# Fitting a minibinder to a NUDIX domain protein

How can a small helical protein cover a surface where greasy side chains lie among exposed backbone groups and charged arginines? Nonpolar patches call for a close fit, while any polar group cut off from water needs a new partner. That is the problem posed by this site on a NUDIX domain-containing protein from Alphaproteobacteria.

The target sequence is: MKLNRLRPRPLRLTPQQTREVRTQFAALCWRMRKDRPEFLLITGRRSRRWGLPRGWPMPGHAPAEAAAVEAFEEAGVSGETGDVCLGIYTAPPARACGDVPRVVAVFPLRVTDEHEEWPERGQRRRRWVRRKKAAALLRAPELARLILDFDPARL

The starting minibinder, 64 residues long, is: LYEEALKFSAETLQKIVVELLEEVVEAEFSGADPDYHAYLFEMLIIYFEALMERVARDREEEAQ

Predicted starting complex, target first:
């Protein structure tokens, strides 16, 4: 019997929240090192909590493309996007967003380039971490499960 | 709706989820009727939850 897996909690929003909710896209930035996946996490500029690069949709860009733009702007990495939604989670409240409910859809990005200069350089920490450590650093259960279940062969 | 969604393969559900995400974003950009936006988002939630359940079931079957 394989390990019991964390199941994502049902994504429940009230009717009013579904009228107001806004969507963001995040990049799960990954690479292979010694036949193991590693994940690039960044801290929030103010919260200092570990998470994924994420941002608002962009007109004229597919969701995965928008996530890739945020990976460059926030984390200084670029690479190959995948048009596969790995999961959706609710974002913590943020005053900058007027406390509007937000959900975040996560798309994979296989990192091929790490840049030395990027727009938010110095405003956030970035760190490559292996699967178990990444899941432990990500406090949202949905993100932790997404990391634990990530399989590059299934992309 | 959810039970009907579970009849699709994980691959098909993935395509549906991405298409719904694109539709939700288009509604948000175009200033669509909030009731239409809520409808699209409800569909997204239903298919996303079906996708997660389908993936979990498929992985359990592979492990046997």
């Amino acid at each position: 019997m394989k390990l019991n897996r964390l199941r994502p909690r049902p994504l429940r929003l009230t009717p009013q929240q579904t009228r107001e909710v806004r969507t963001q896209f995040a990049a799960l930035c990954w690479r292979m090192r010694k036949d193991r996946p590693e994940f690039l996490l960044i801290t929030g500029r103010r919260s200092r909590r570990w998470g994924l690069p994420r941002g608002w949709p962009m007109p004229g860009h597919a969701p995965a493309e928008a996530a890739a733009v945020e990976a460059f702007e926030e984390a200084g990495v670029s690479g190959e996007t995948g048009d596969v939604c790995l999961g959706i989670y609710t974002a913590p409240p943020a005053r900058a967003c007027g406390d509007v409910p937000r959900v975040v859809a996560v798309f994979p990005l296989r990192v091929t380039d790490e840049h030395e200069e990027w727009p938010e350089r110095g405003q956030r920490r970035r760190r490559w971490v292996r699967r178990k450590k990444a899941a432990a650093l990500l406090r949202a259960p949905e993100l932790a499960r997404l990391i634990l279940d990530f399989d590059p062969a299934r992309l | 709706l959810y039970e009907e969604a579970l009849k699709f393969s994980a691959e098909t559900l993935q395509k549906i989820v991405v298409e719904l995400l694109e539709e939700v974003v288009e509604a948000e950009f175009s200033g669509a009727d909030p009731d239409y936006h809520a409808y699209l988002f409800e569909m997204l939630i239903i298919y996303f939850e079906a996708l997660m359940e389908r993936v979990a079931r498929d992985r359990e079957e592979e492990a046997q």

The structures here are modeled, so read every effect on binding as a prediction rather than a measurement. All mutations are in the binder, which meets the target with its second and third helices. Each mutant is built from, and compared with, the best design so far, called the working design.

## The second helix and its neighbors

What does V24A do, trimming a second-helix valine that only grazes target T23? Predicted binding is weaker. Alanine still grazes T23, but binder L21 loses target F107 and binder F41 loses target L13. The valine may help hold other interface side chains in place.

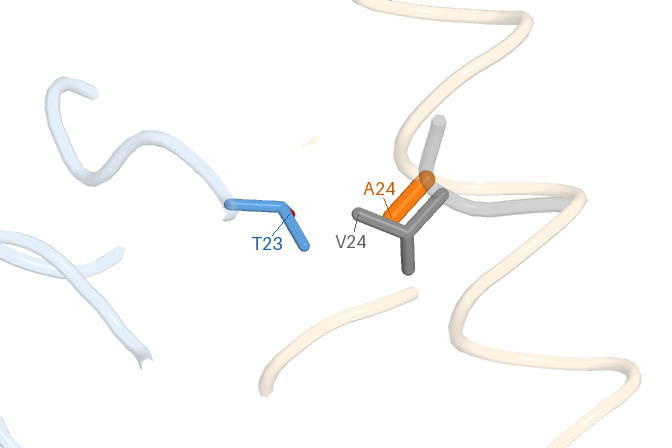
V24A beside target T23, with the old side chain gray, the new one orange and the target blue. Each close-up shows one of several predicted models, with close polar atoms joined by dashes; the description keeps to bonds found in a majority of the models.

Binder E28 lies against target R22 and hydrogen-bonds to T23, while binder H37, on the third helix, bonds to the backbone of target T18 and V21. What follows from E28W with H37Y? Computed binding goes down sharply. Tryptophan keeps the R22 contact without bonding to T23, and tyrosine bonds only to V21. Larger rings may fit this polar patch poorly, though the pair does not show which is responsible.

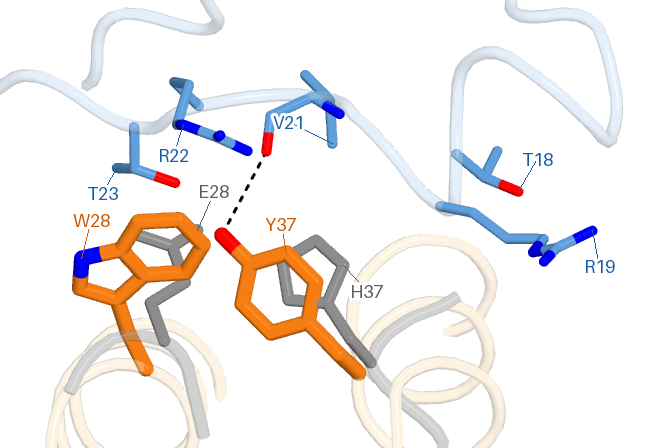
E28W and H37Y among target T18, R19, V21, R22 and T23.

How does V18N fare, replacing a second-helix valine that lightly touches target D83, C85 and F107? The predicted effect is negative. Asparagine bonds to the D83 backbone, but binder V17 loses its contact with C85, and binder Q14 and R59 lose their bonds to the target backbone. The new bond apparently fails to repay that disturbance.

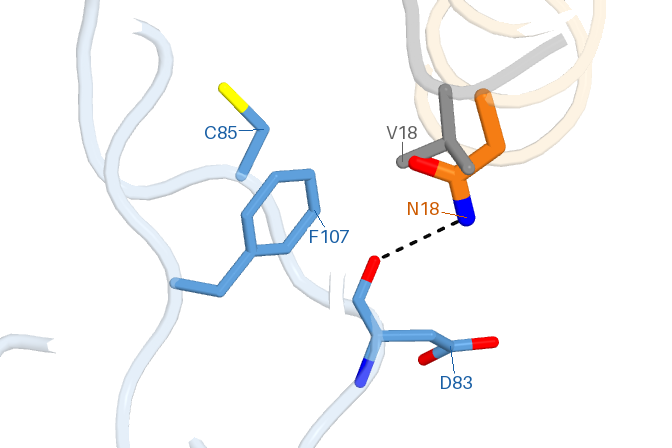
V18N near target D83, C85 and F107.

## Around target residues 84 to 88

On the third helix, binder F48 rests on G87 and I88 in a target strand. What does F48Y change by adding a hydroxyl? Predicted binding is much stronger, and this mutant becomes the working design. Tyrosine keeps the ring contacts and adds a hydrogen bond to the I88 backbone. The likely advantage is that it satisfies a backbone polar group without giving up any packing.

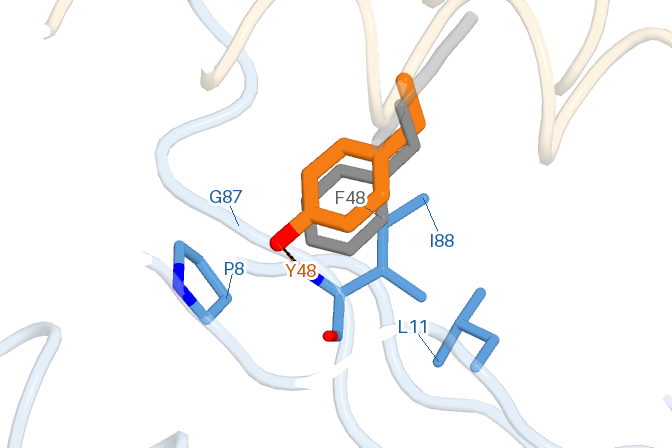
F48Y with target P8, L11, G87 and I88.

One helical turn away, binder I45 touches L11 in a target loop. Does removing a carbon through I45V matter? The mutation is predicted to be neutral and is not kept. Valine still reaches L11, with small shifts in contacts elsewhere, so the extra carbon seems dispensable.

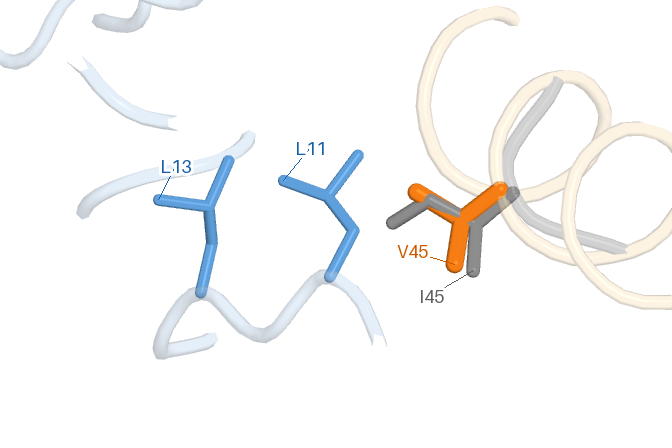
I45V beside target L11 and L13.

Binder Q14, on the second helix, touches target V84 and bonds to the backbone of C85. What happens when Q14N shortens it? Computed binding goes up, and N14 joins the working design. Asparagine preserves the bond and now lies against both V84 and C85. A shorter amide may fit more snugly and give up less freedom on binding.

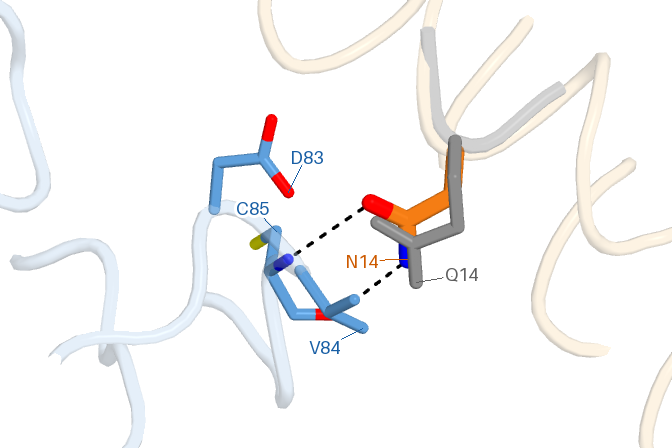
Q14N alongside target D83, V84 and C85.

## The nonpolar patch and the proline-rich loops

On the third helix, binder F41 sits among target L13, T18, V21 and V103, and binder E49 touches target P10. What comes of F41M with E49N? The pair is predicted to be beneficial, and both mutations are carried forward. Methionine keeps the ring's partners, while asparagine touches P10 and L11 and bonds to the L11 backbone, as glutamate does in the starting design. A more pliable side chain at 41, the restored bond, or both could account for the gain.

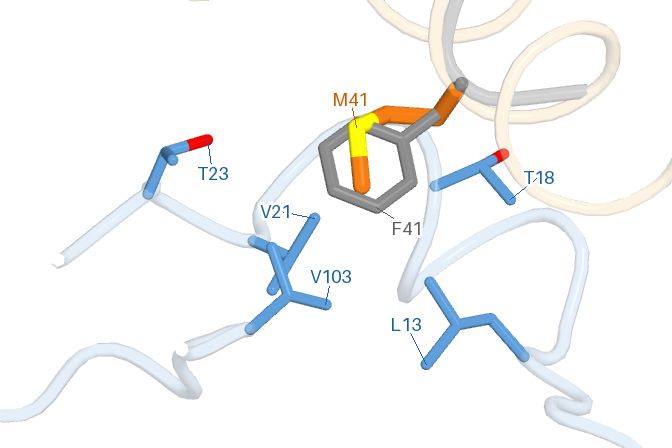
F41M among target L13, T18, V21, T23 and V103.

Binder F29, on the second helix, covers the target loop of P57, M58 and P59. What if F29E puts a charge there? Predicted binding is about the same, and F29 stays. Glutamate makes only glancing contact with the loop, which suggests that the ring's packing contributes little.

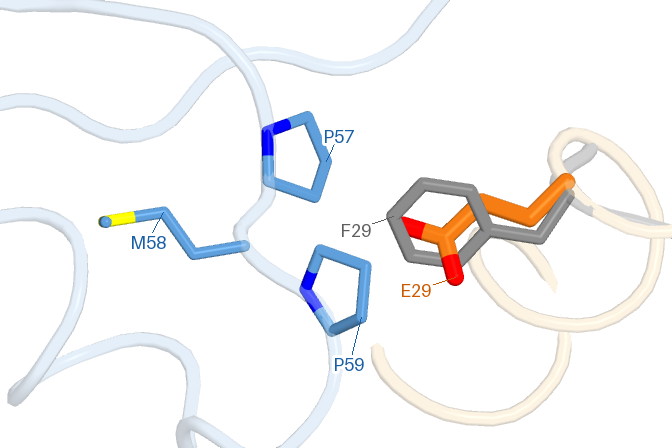
F29E by target P57, M58 and P59.

Binder M41 now meets target L13, T18, V21 and V103, and binder N49 bonds to the backbone of target L11. How do M41I and N49F fare together? The mutant is inferior by the score. Isoleucine loses L13 and V103, while phenylalanine lies along target R9, P10 and L11 without the hydrogen bond. The shorter reach of a branched side chain and the missing amide are both plausible causes.

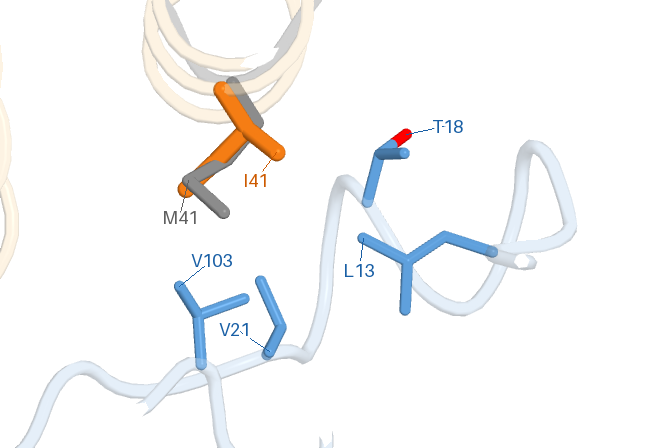
M41I with target L13, T18, V21, T23 and V103.

In the working design, I45 touches target L11 and L13. What does the small, polar replacement I45S do? The predicted effect is negligible, so isoleucine remains. Serine keeps only the L11 contact, implying that nonpolar bulk matters little here.

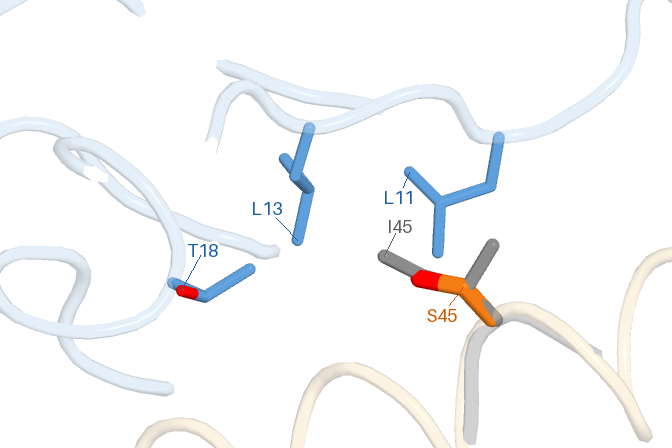
I45S near target L11, L13 and T18.

What about M41D with Y48S, changing both the methionine in the target's nonpolar patch and the tyrosine bonded to target I88? The pair is predicted to be strongly deleterious. Aspartate touches only target V21, and serine touches only I88, without the bond. Binder E28 also loses contacts. Placing a charge in a greasy patch and removing a well-seated ring are probably both costly, but their shares cannot be separated.

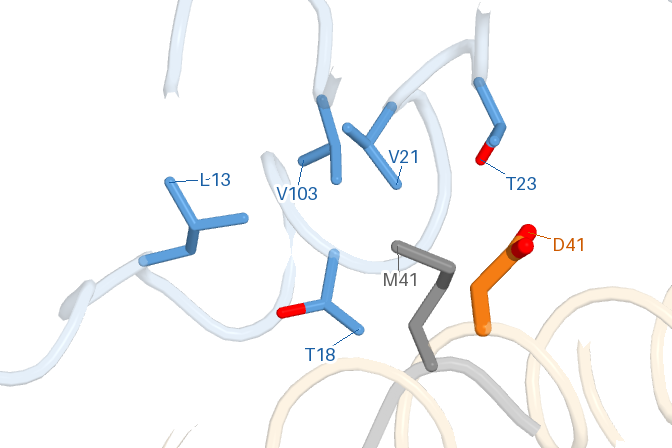
M41D amid target L13, T18, V21, T23 and V103.

## The rim and the flanks of both helices

Binder E53, on the third helix, has no steady target partner in the working design. Does E53H make a difference? Computed binding holds level, and the mutation is set aside. Histidine finds no lasting contact either, which probably explains the indifference.

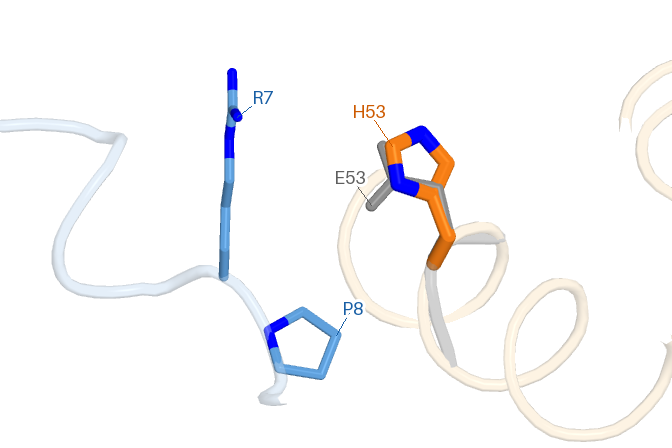
E53H near target R7 and P8.

Binder V18 now rests against target F107, and binder F29 still covers target P57 to P59. What is the effect of V18W with F29M? Predicted binding is far weaker. Tryptophan reaches target P63 as well as F107, methionine misses target M58, and binder N14 no longer nestles against target C85. The large ring may push the second helix out of position, although this mutant alone cannot assign the blame.

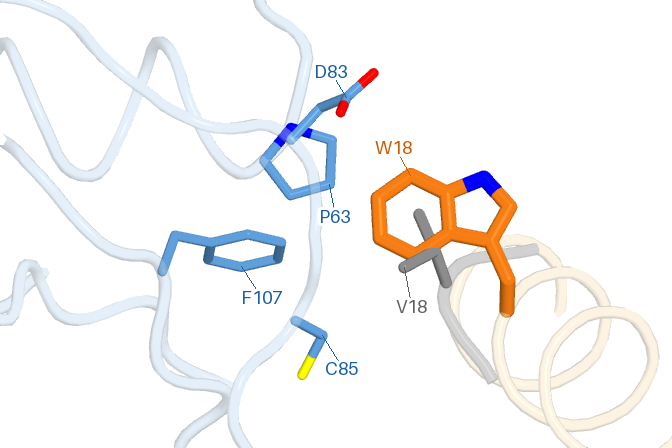
V18W among target P63, D83, C85 and F107.

Late in the third helix, binder E60 makes no lasting contact with the target. What does E60W bring? It is predicted to be neutral and is not adopted. Tryptophan merely brushes target L6, probably burying too little surface to matter.

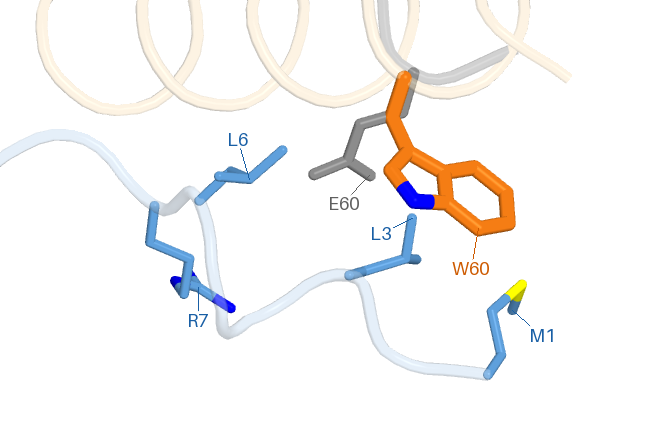
E60W with target M1, L3, L6 and R7.

Binder E23, on the second helix, lacks a steady partner, whereas binder F29 lies on target P57, M58 and P59. How does E23Q with F29M compare? Computed binding hardly moves, and neither mutation is kept. Methionine here spans the same loop residues, and binder H37 gains a bond to the backbone of target R19. Since F29M is tolerated in this pairing, V18W is the likelier cause of the loss in the earlier one.

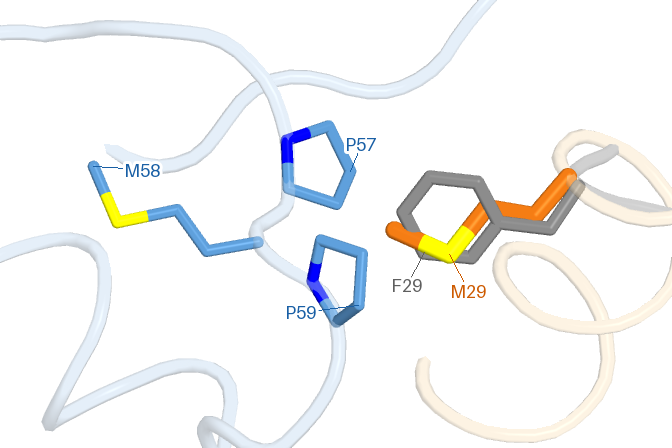
F29M beside target P57, M58 and P59.

What if R57Q removes the charge from a third-helix arginine with no stable target contact? The mutant is about equal by the score, and R57 stays. Glutamine also finds no partner, so this position seems to lie outside the interface.

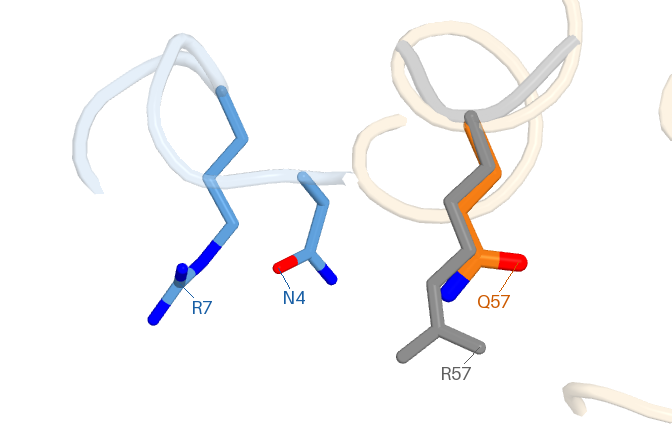
R57Q near target N4 and R7.

Does I45V behave differently in the present working design, where isoleucine touches both target L11 and L13? Predicted binding is again essentially unchanged, and I45 is retained. Valine reaches both leucines, consistent with a position that accepts smaller side chains.

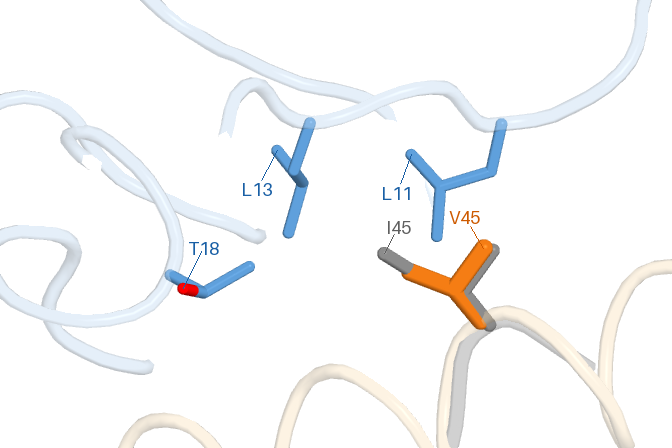
I45V with target L11, L13 and T18.

What does a charge reversal, E53R, do to a binder glutamate that has no steady partner? The predicted effect is neutral, leaving the working design as it is. The new arginine comes close to target R7, where like charges should repel. Water and side-chain flexibility may soften that repulsion.

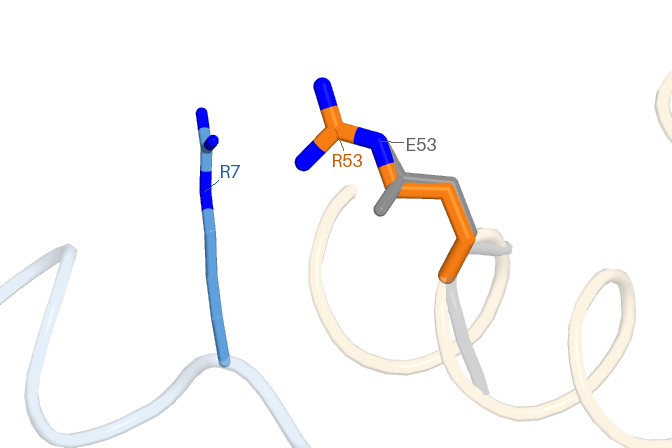
E53R beside target R7.

Binder E28 touches target R22 and T23, bonding to both the backbone and side chain of T23. What happens when E28I makes it nonpolar? Computed binding stays about level, and the mutation is not carried forward. Isoleucine gives up those contacts and only skims target P57, while binder H37 loses its bond to target V21. The contacts do not explain this tolerance. The result does hint that the loss with E28W and H37Y stems from tryptophan's bulk or the change at 37, more than from the missing glutamate.

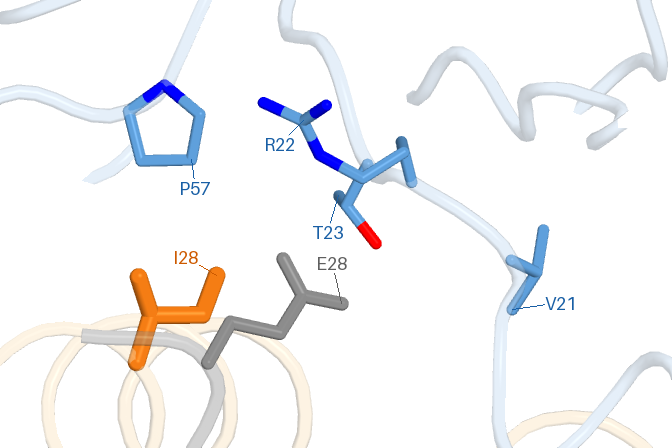
E28I with target V21, R22, T23 and P57.

## The interface as a whole

The best design overall carries Q14N, F41M, F48Y and E49N. Its predicted binding is much stronger than that of the starting design, and its interface is modeled with confidence.

Its sequence is: LYEEALKFSAETLNKIVVELLEEVVEAEFSGADPDYHAYLMEMLIIYYNALMERVARDREEEAQ

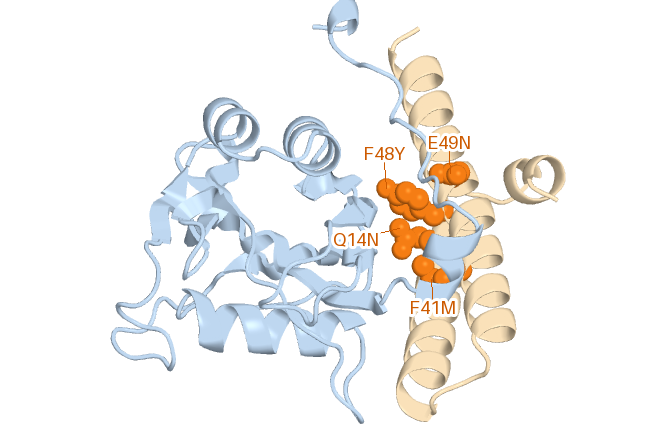
The final complex, with the target pale blue, the binder pale orange and the side chains that differ from the start as orange spheres.

The predictions favor a binder that combines close packing with hydrogen bonds to the target's backbone. The clearest case is tyrosine at binder position 48, covering target G87 and I88 while bonding to the strand. A short amide at 14 plays a similar role at target V84 and C85. Methionine at 41, reaching across target L13, T18, V21 and V103, is favored together with asparagine at 49, which bonds to target L11. Valine is preferred at binder positions 18 and 24 over the alternatives tried, and histidine is the safer choice at 37.

The models disfavor alanine at 24, asparagine or probably a bulky ring at 18, and large aromatics at 28 and 37 together. They also disfavor a branched or charged residue at 41 when it comes with the loss of the backbone bond from 49 or 48, respectively. Binder positions 23, 29, 45, 53, 57 and 60 accept substitutions without predicted gain, as does 28 with isoleucine. Expected affinity appears to depend most on side chains sized to fit the target's nonpolar surface, with an amide or hydroxyl placed where it can reach the backbone without disturbing that fit.